# Nanobody design review: a large polyvalent protein associated domain

This site asks a binder to cover scattered hydrophobic side chains while accommodating the charges between them. Leucine, isoleucine, methionine and tyrosine lie among acidic and basic residues, on a surface built from strands and loops. The target is a large polyvalent protein associated domain-containing protein from Oscillospiraceae, possibly just one domain of it.

Target sequence: MEKAKTYQVEGATLTIPLQYDQKTGKYMEVYPDFLEHPIYTPEGHPIMLTLEDACAFGEERSAGEGLIDCGSCRFYRPFSNTLIGVCGHEKNRKA

Starting nanobody: EVQLVESGGGVVQPGGSLRLSCVASRITVEDKFMAWYRQTPGNQRDWLATILNDGGPLYADSVKGRFTVSRDNAKNTVYLQMNSLRPEDTALYYCRDVLNNYWGQGTLVTVSS

The two are predicted to dock like this:
């Protein structure tokens, strides 16, 4: 990977590779598998992709809105206008 | 009230193609993370594709090479082009504004001979 974009997410430094996509003519973020290769904040909370399937501890944000992924989970703290965020559930925190 | 309205679903034979549309009102699709999902009875909705805020696509492995997501800002519409359709693609297809968690009502796609 020749190019990357760096994010500071609740004290963690994330480096997201960029890959040129010939169809769009743009460099596109290649999101890593945060389940396969976990990254944690200094507080021990895992970084999760917004689109990652909801885990066993997930809860919907409001009654009836549904729970499908981390982005729809009440414990998820989205980072800015990105597909990256932090899972705040204590069951997922690194001791 | 924000609305996302999917259309373009129907019955098609295996190997066929369909193009789904998602027309938005009261929000713009421009510069948004907009996604397509599908759902079969008794299962959770499965993520298929996302068009990023800058226009680039992401795809689930199950649809890579067969499905193409795109956006037409002038029509405030997101599309899903589905090619080489299989019976297992039969589902209710939904459009989503990912960060705001707005959903459409879905459009039914049936792939059957």
């Amino acid at each position: 990977m020749e190019k990357a974009k760096t994010y500071q997410v609740e004290g963690a430094t994330l480096t997201i590779p960029l890959q040129y996509d010939q169809k769009t003519g743009k460099y596109m973020e290649v999101y890593p598998d945060f389940l396969e290769h976990p990254i944690y904040t200094p507080e021990g909370h895992p970084i999760m992709l917004t689109l990652e399937d909801a885990c066993a501890f997930g809860e919907e944000r409001s009654a009836g809105e549904g729970l499908i992924d981390c982005g729809s989970c009440r414990f998820y703290r989205p980072f800015s206008n990105t597909l990256i965020g932090v899972c705040g559930h204590e069951k997922n925190r690194k001791a | 009230e924000v609305q996302l309205v999917e259309s373009g679903g129907g019955v098609v034979q295996p190997g066929g193609s369909l193009r789904l549309s998602c027309v938005a009102s009261r929000i713009t699709v421009e510069d948004k993370f907009m996604a397509w999902y599908r759902q079969t009875p008794g299962n959770q909705r499965d993520w298929l594709a996302t068009i990023l805020n800058d226009g680039g696509p992401l795809y689930a492995d199950s649809v890579k090479g067969r499905f193409t997501v795109s956006r037409d800002n002038a029509k405030n519409t997101v599309y899903l082009q589905m090619n080489s359709l299989r019976p297992e693609d039969t589902a209710l297809y939904y459009c989503r504004d990912v960060l705001n968690n707005y959903w459409g009502q879905g459009t039914l796609v049936t792939v059957s001979s």

Numbering runs sequentially along each chain, without an antibody scheme. All structures here are computer models, and the binding effects are predicted from them rather than measured. Each mutant is made from and compared with the baseline, the best design so far.

## 1. F33W

In CDR1, binder F33 rests against target loop residues N81, T82 and L83. With tryptophan in its place, the mutant ranks worse. No reliable binding arrangement emerges, so a poor fit of the larger ring is only a possibility.

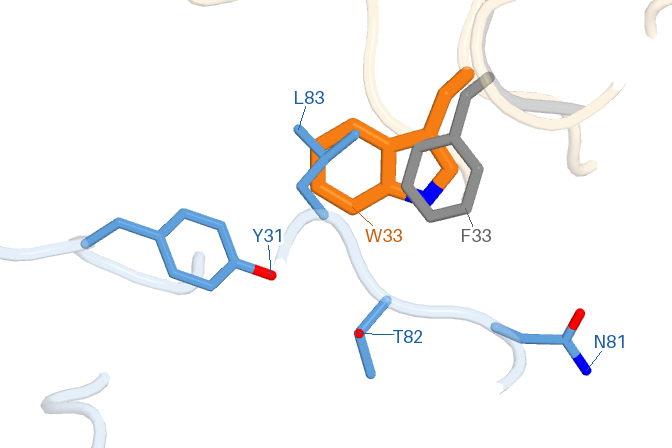
F33W is shown with the old side chain in gray, the new one in orange, and target Y31, N81, T82 and L83 in blue. These views use one predicted model apiece and draw its polar contacts as dashes; some don't hold up in repeat predictions, and the text doesn't count them.

## 2. F33D

Aspartate replaces the same ring beside target N81, T82 and L83. Predicted binding is reduced, and the nanobody's placement is uncertain. A charge may be costly next to the target's leucine.

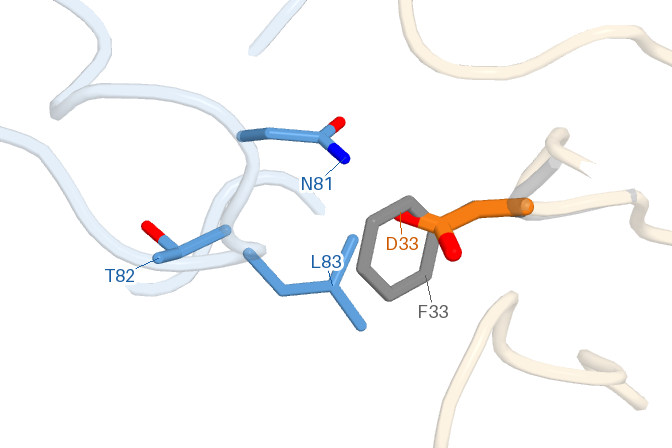
F33D is laid onto the baseline pose beside target N81, T82 and L83.

## 3. G56T

Binder G56, in CDR2, only grazes target T24 and M28. Changing it to threonine is expected to hurt. The model gives no dependable contacts, though a branched side chain could crowd or strain the loop.

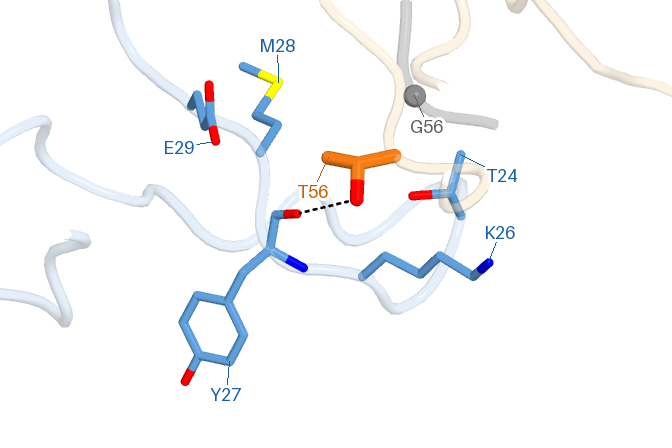
G56T appears with target T24 and K26 through E29.

## 4. G56K

The same glycine near target T24 and M28 becomes lysine. The modelled interaction gets weaker, and the pose is unresolved. A long, positive side chain may be unwelcome near target K26.

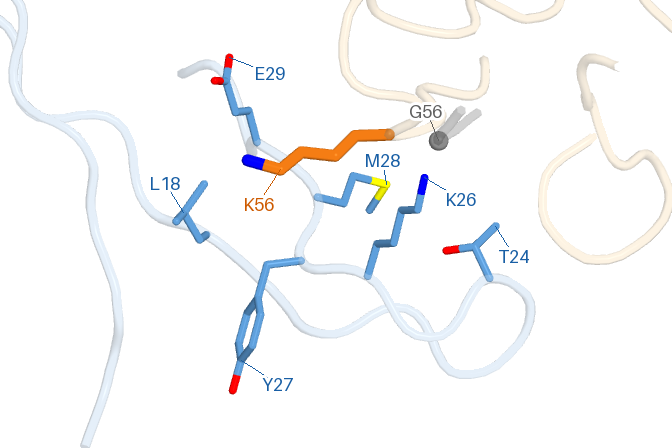
G56K is drawn with target residues including T24, K26 and M28.

## 5. R96Y

Binder R96, in CDR3, forms a salt bridge with target D69. Substituting tyrosine reduces predicted binding. Its contacts cannot be assigned reliably, but a neutral ring cannot reproduce the charge pair, which is the likely cost.

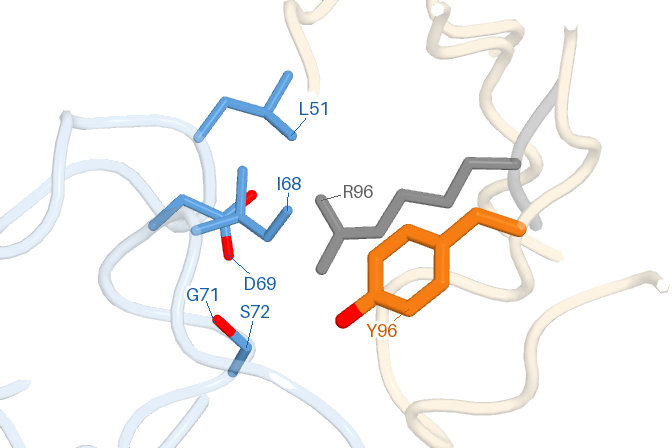
R96Y is shown among target L51, I68, D69, G71 and S72.

## 6. R96N

Asparagine takes over from the arginine paired with target D69. This mutant ranks worse and has no trustworthy pose. Polarity alone seems a poor substitute for arginine's reach and charge.

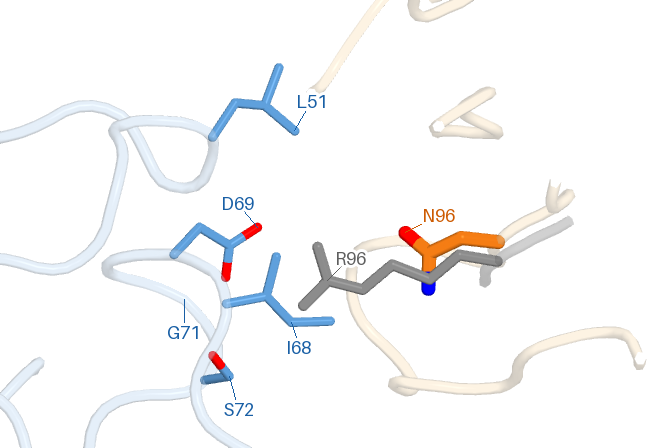
R96N appears with target residues including I68 and D69.

## 7. G56A

Alanine adds a methyl group to binder G56, which skims target T24 and M28. Predicted binding is essentially unchanged, so the mutation is not kept. A56 lies against target K26. Set beside threonine and lysine, this suggests room for a small side chain but little reward for adding one.

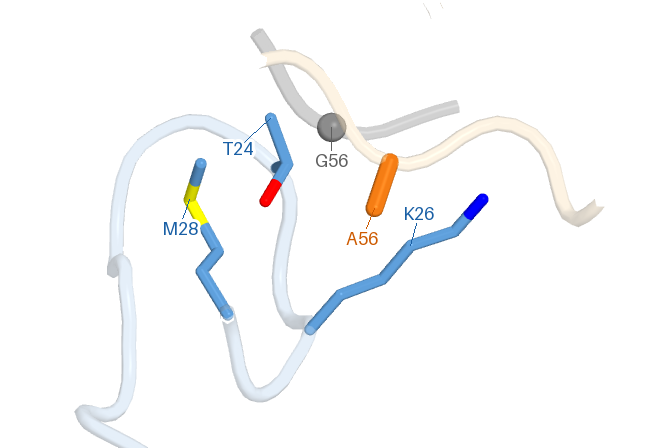
G56A is shown beside target T24, K26 and M28.

## 8. G55E

Neighbouring binder G55, in faint contact with target T24 and K26, becomes glutamate. The mutant ranks about the same, and glycine stays. E55 forms a salt bridge with target K5, while binder G56 gains a backbone-to-backbone hydrogen bond with target Y27. However, E55 also presses against target E29, and repulsion between the acids may cancel those gains.

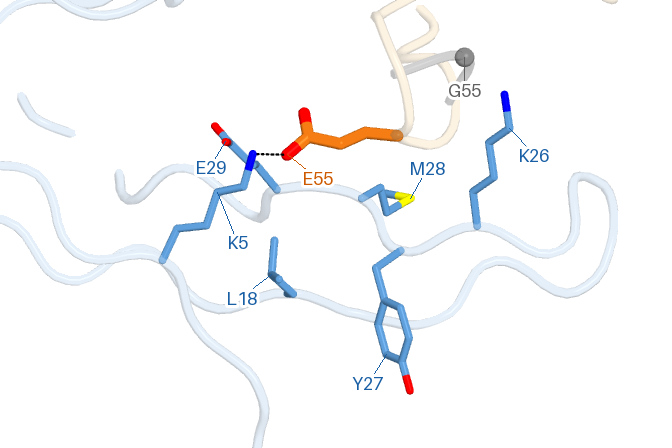
G55E is shown with the old binder laid onto the new pose, near target K5, K26, Y27 and E29.

## 9. R96L

Leucine puts a hydrophobic side chain where binder R96 meets target D69. The modelled interaction weakens, with no clear binding geometry. Aromatic, polar and aliphatic replacements all lose ground, which points to the missing salt bridge as their shared problem.

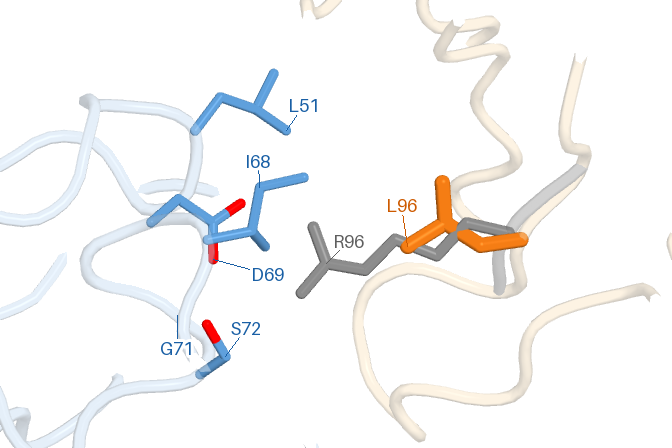
R96L is laid onto the baseline pose near target L51, I68 and D69.

## 10. T50Y

Binder T50, in CDR2, lightly brushes target L51. A tyrosine here is expected to hurt, leaving the starting design as the baseline. The ring may be too bulky, although the complex is too uncertain to show this.

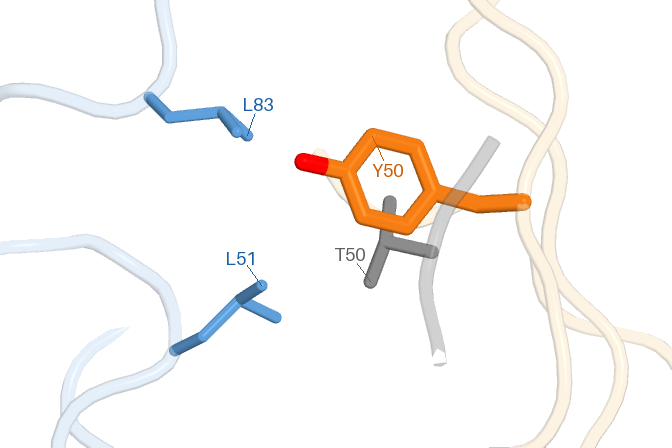
T50Y is drawn with target L51 and L83.

## 11. L52E

Binder L52, in CDR2, has only marginal contact with target M28 and L83. With glutamate there, the mutant ranks far better and becomes the baseline.

E52 hydrogen-bonds to target Y31 and lies against target L83, while binder P57 settles onto target M28. Glutamate probably suits this mixed surface because its carboxylate can accept a bond from the tyrosine hydroxyl while its methylene groups cover nonpolar atoms. These gains apparently outweigh the nearby negative charge of target E29.

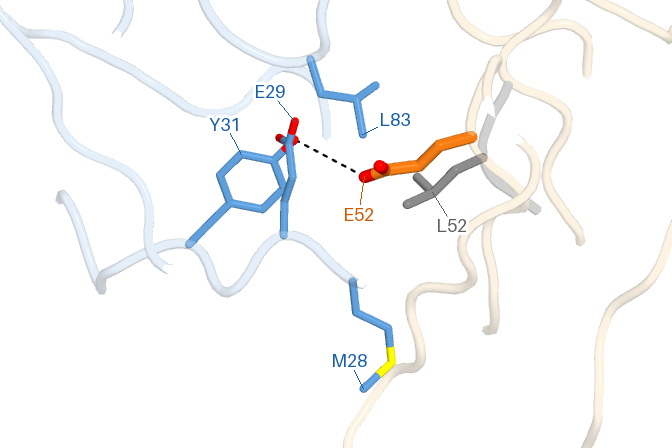
L52E appears with target M28, E29, Y31 and L83.

## 12. D54A

On the L52E baseline, alanine replaces binder D54, whose backbone hydrogen-bonds to target K26. Predicted binding drops sharply. A54 hardly reaches K26, and binder P57 loses its contact with target M28. Since alanine has the same backbone groups, aspartate's side chain may be helping to position CDR2.

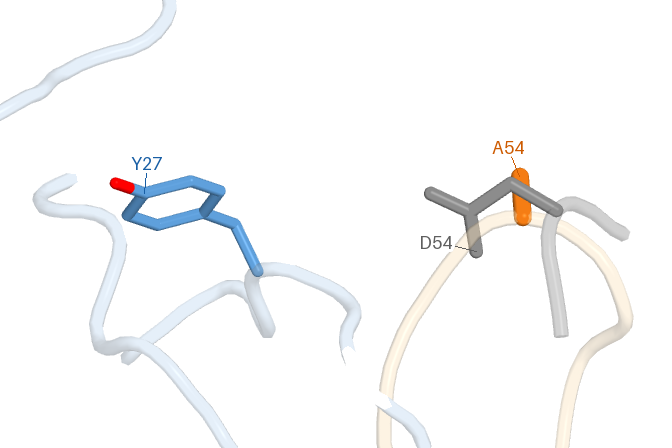
D54A is shown with target Y27.

## 13. F33L

Leucine replaces binder F33, keeping a hydrophobic group at the position facing target N81, T82 and L83. The mutant ranks far worse and cannot be placed with confidence. Hydrophobicity alone appears insufficient here.

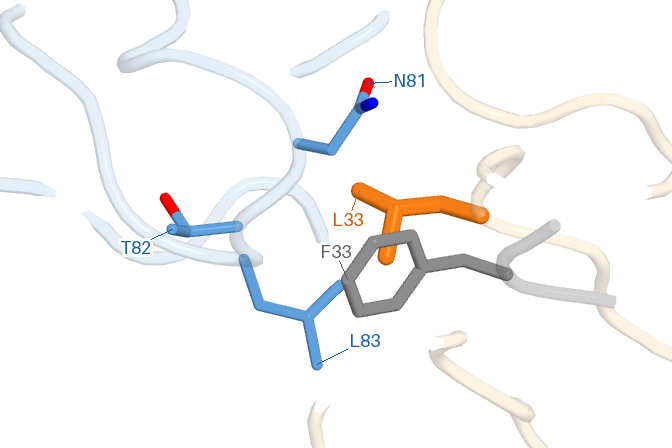
F33L is drawn beside target N81, T82 and L83.

## 14. F33P

The phenylalanine against target N81, T82 and L83 now becomes proline. Predicted binding is improved, and F33P joins L52E in the baseline.

P33 retains contact with target L83. Elsewhere, the backbone of binder D31 gains a hydrogen bond to target N81, binder T50 meets target L83, and binder N53 leans on N81, although binder V98 loses contact with target L51. Proline's compact ring and restricted backbone may let its neighbours approach the target loop. Tryptophan, aspartate and leucine offer no such restraint, though only leucine was also tried alongside E52.

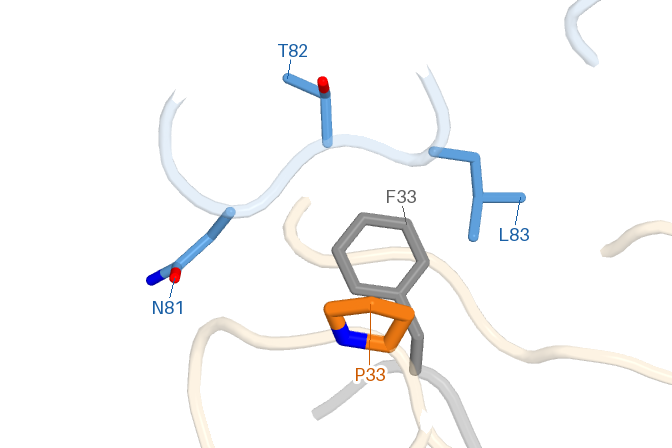
F33P is drawn beside target N81, T82 and L83.

## 15. D31T

Threonine replaces binder D31, the CDR1 residue whose backbone bonds to target N81. The modelled interaction gets much weaker. That bond survives, and binder V98 gains contact with target T50, while binder N101 no longer rests against target E65. These shifts do not readily explain so large a loss.

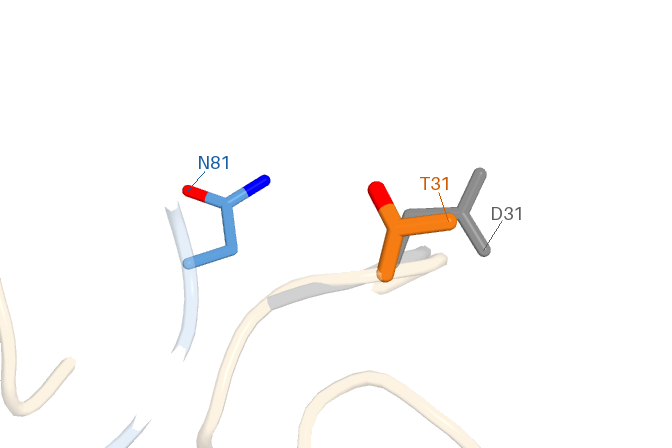
D31T is shown with target N81.

## 16. L58Q

Binder L58, in CDR2, sits against target Y31. Glutamine leaves predicted binding about the same and is not carried forward. Q58 hydrogen-bonds to the backbone of target E29, and binder K32 and V98 gain contacts with target N81 and L51, respectively. Binder N53 loses its hydrogen bond to the N81 backbone, so gains and losses plausibly balance.

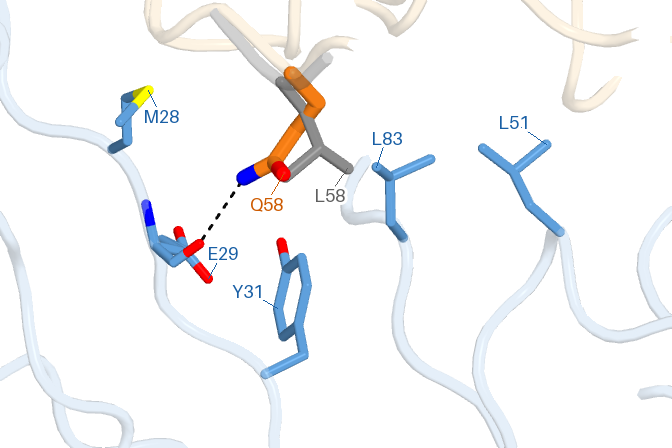
L58Q appears among target M28, E29, Y31, L51 and L83.

## 17. P57W

Binder P57, which covers target M28, becomes tryptophan. The mutant ranks worse, and proline stays. W57 spreads across target D21, T24, K26 and M28, and binder L58 reaches target L83, but binder N53 loses its bond to the backbone of target N81. Shielding charged groups from water and giving up proline's rigidity may cost more than the broader contact returns.

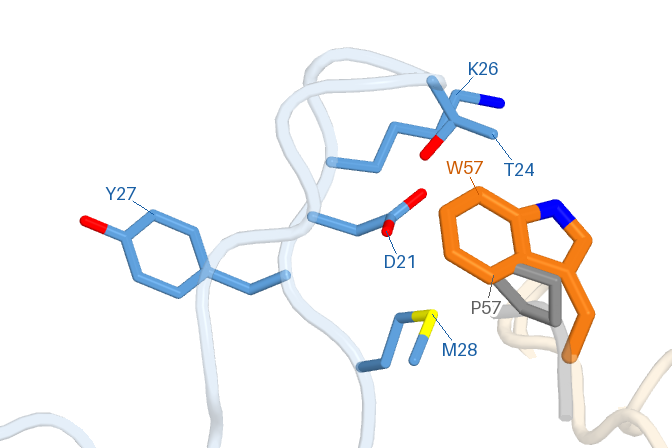
P57W is shown with target D21, T24, K26, Y27 and M28.

## The final design and what the target favors

The best design carries L52E and F33P and ranks far better than the start, with a confidently predicted interface.

Final sequence: EVQLVESGGGVVQPGGSLRLSCVASRITVEDKPMAWYRQTPGNQRDWLATIENDGGPLYADSVKGRFTVSRDNAKNTVYLQMNSLRPEDTALYYCRDVLNNYWGQGTLVTVSS

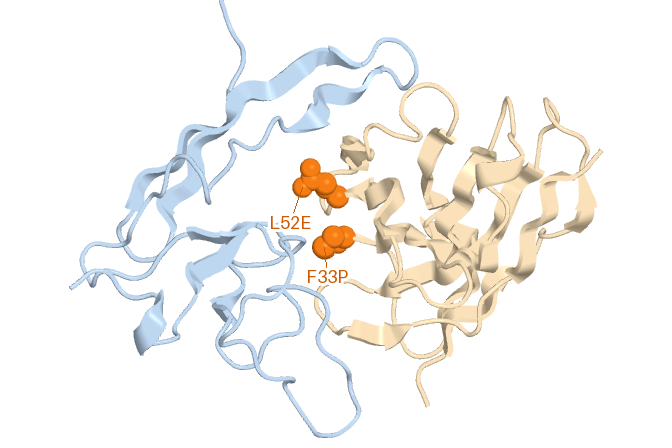
The whole complex shows the target in pale blue, the binder in pale orange, and the F33P and L52E side chains as orange spheres.

Around target Y31 and L83, the predictions favor a side chain at binder position 52 that combines hydrogen bonding with close packing, as glutamate does. At the target's N81 to L83 loop, they favor compact, rigid proline at binder position 33, with binder D31, T50 and N53 supplying the surrounding contacts. Aspartate is strongly preferred to threonine at binder position 31, for unclear reasons.

In CDR2, the models favor keeping P57 against target M28 and retaining D54, which in the final complex forms a salt bridge with target K5 despite nearby target E29. Binder position 56 does best with glycine or alanine, while position 55 tolerates glutamate and position 58 glutamine.

At target D69, the preferred partner is positively charged binder R96, which also joins framework Y37 and W103 around target I68. Binder W47 covers target L51, the backbones of binder L99 and N100 bond to target R61, and binder N101 bonds to target E65. Of this group, only R96 is tested by mutation.

The predictions argue against neutral replacements at binder position 96, tryptophan, aspartate or leucine at 33, and bulky side chains at 50, 56 or 57. Overall, they favor well-placed polar bonds and a close fit between loops over simply covering more of the target.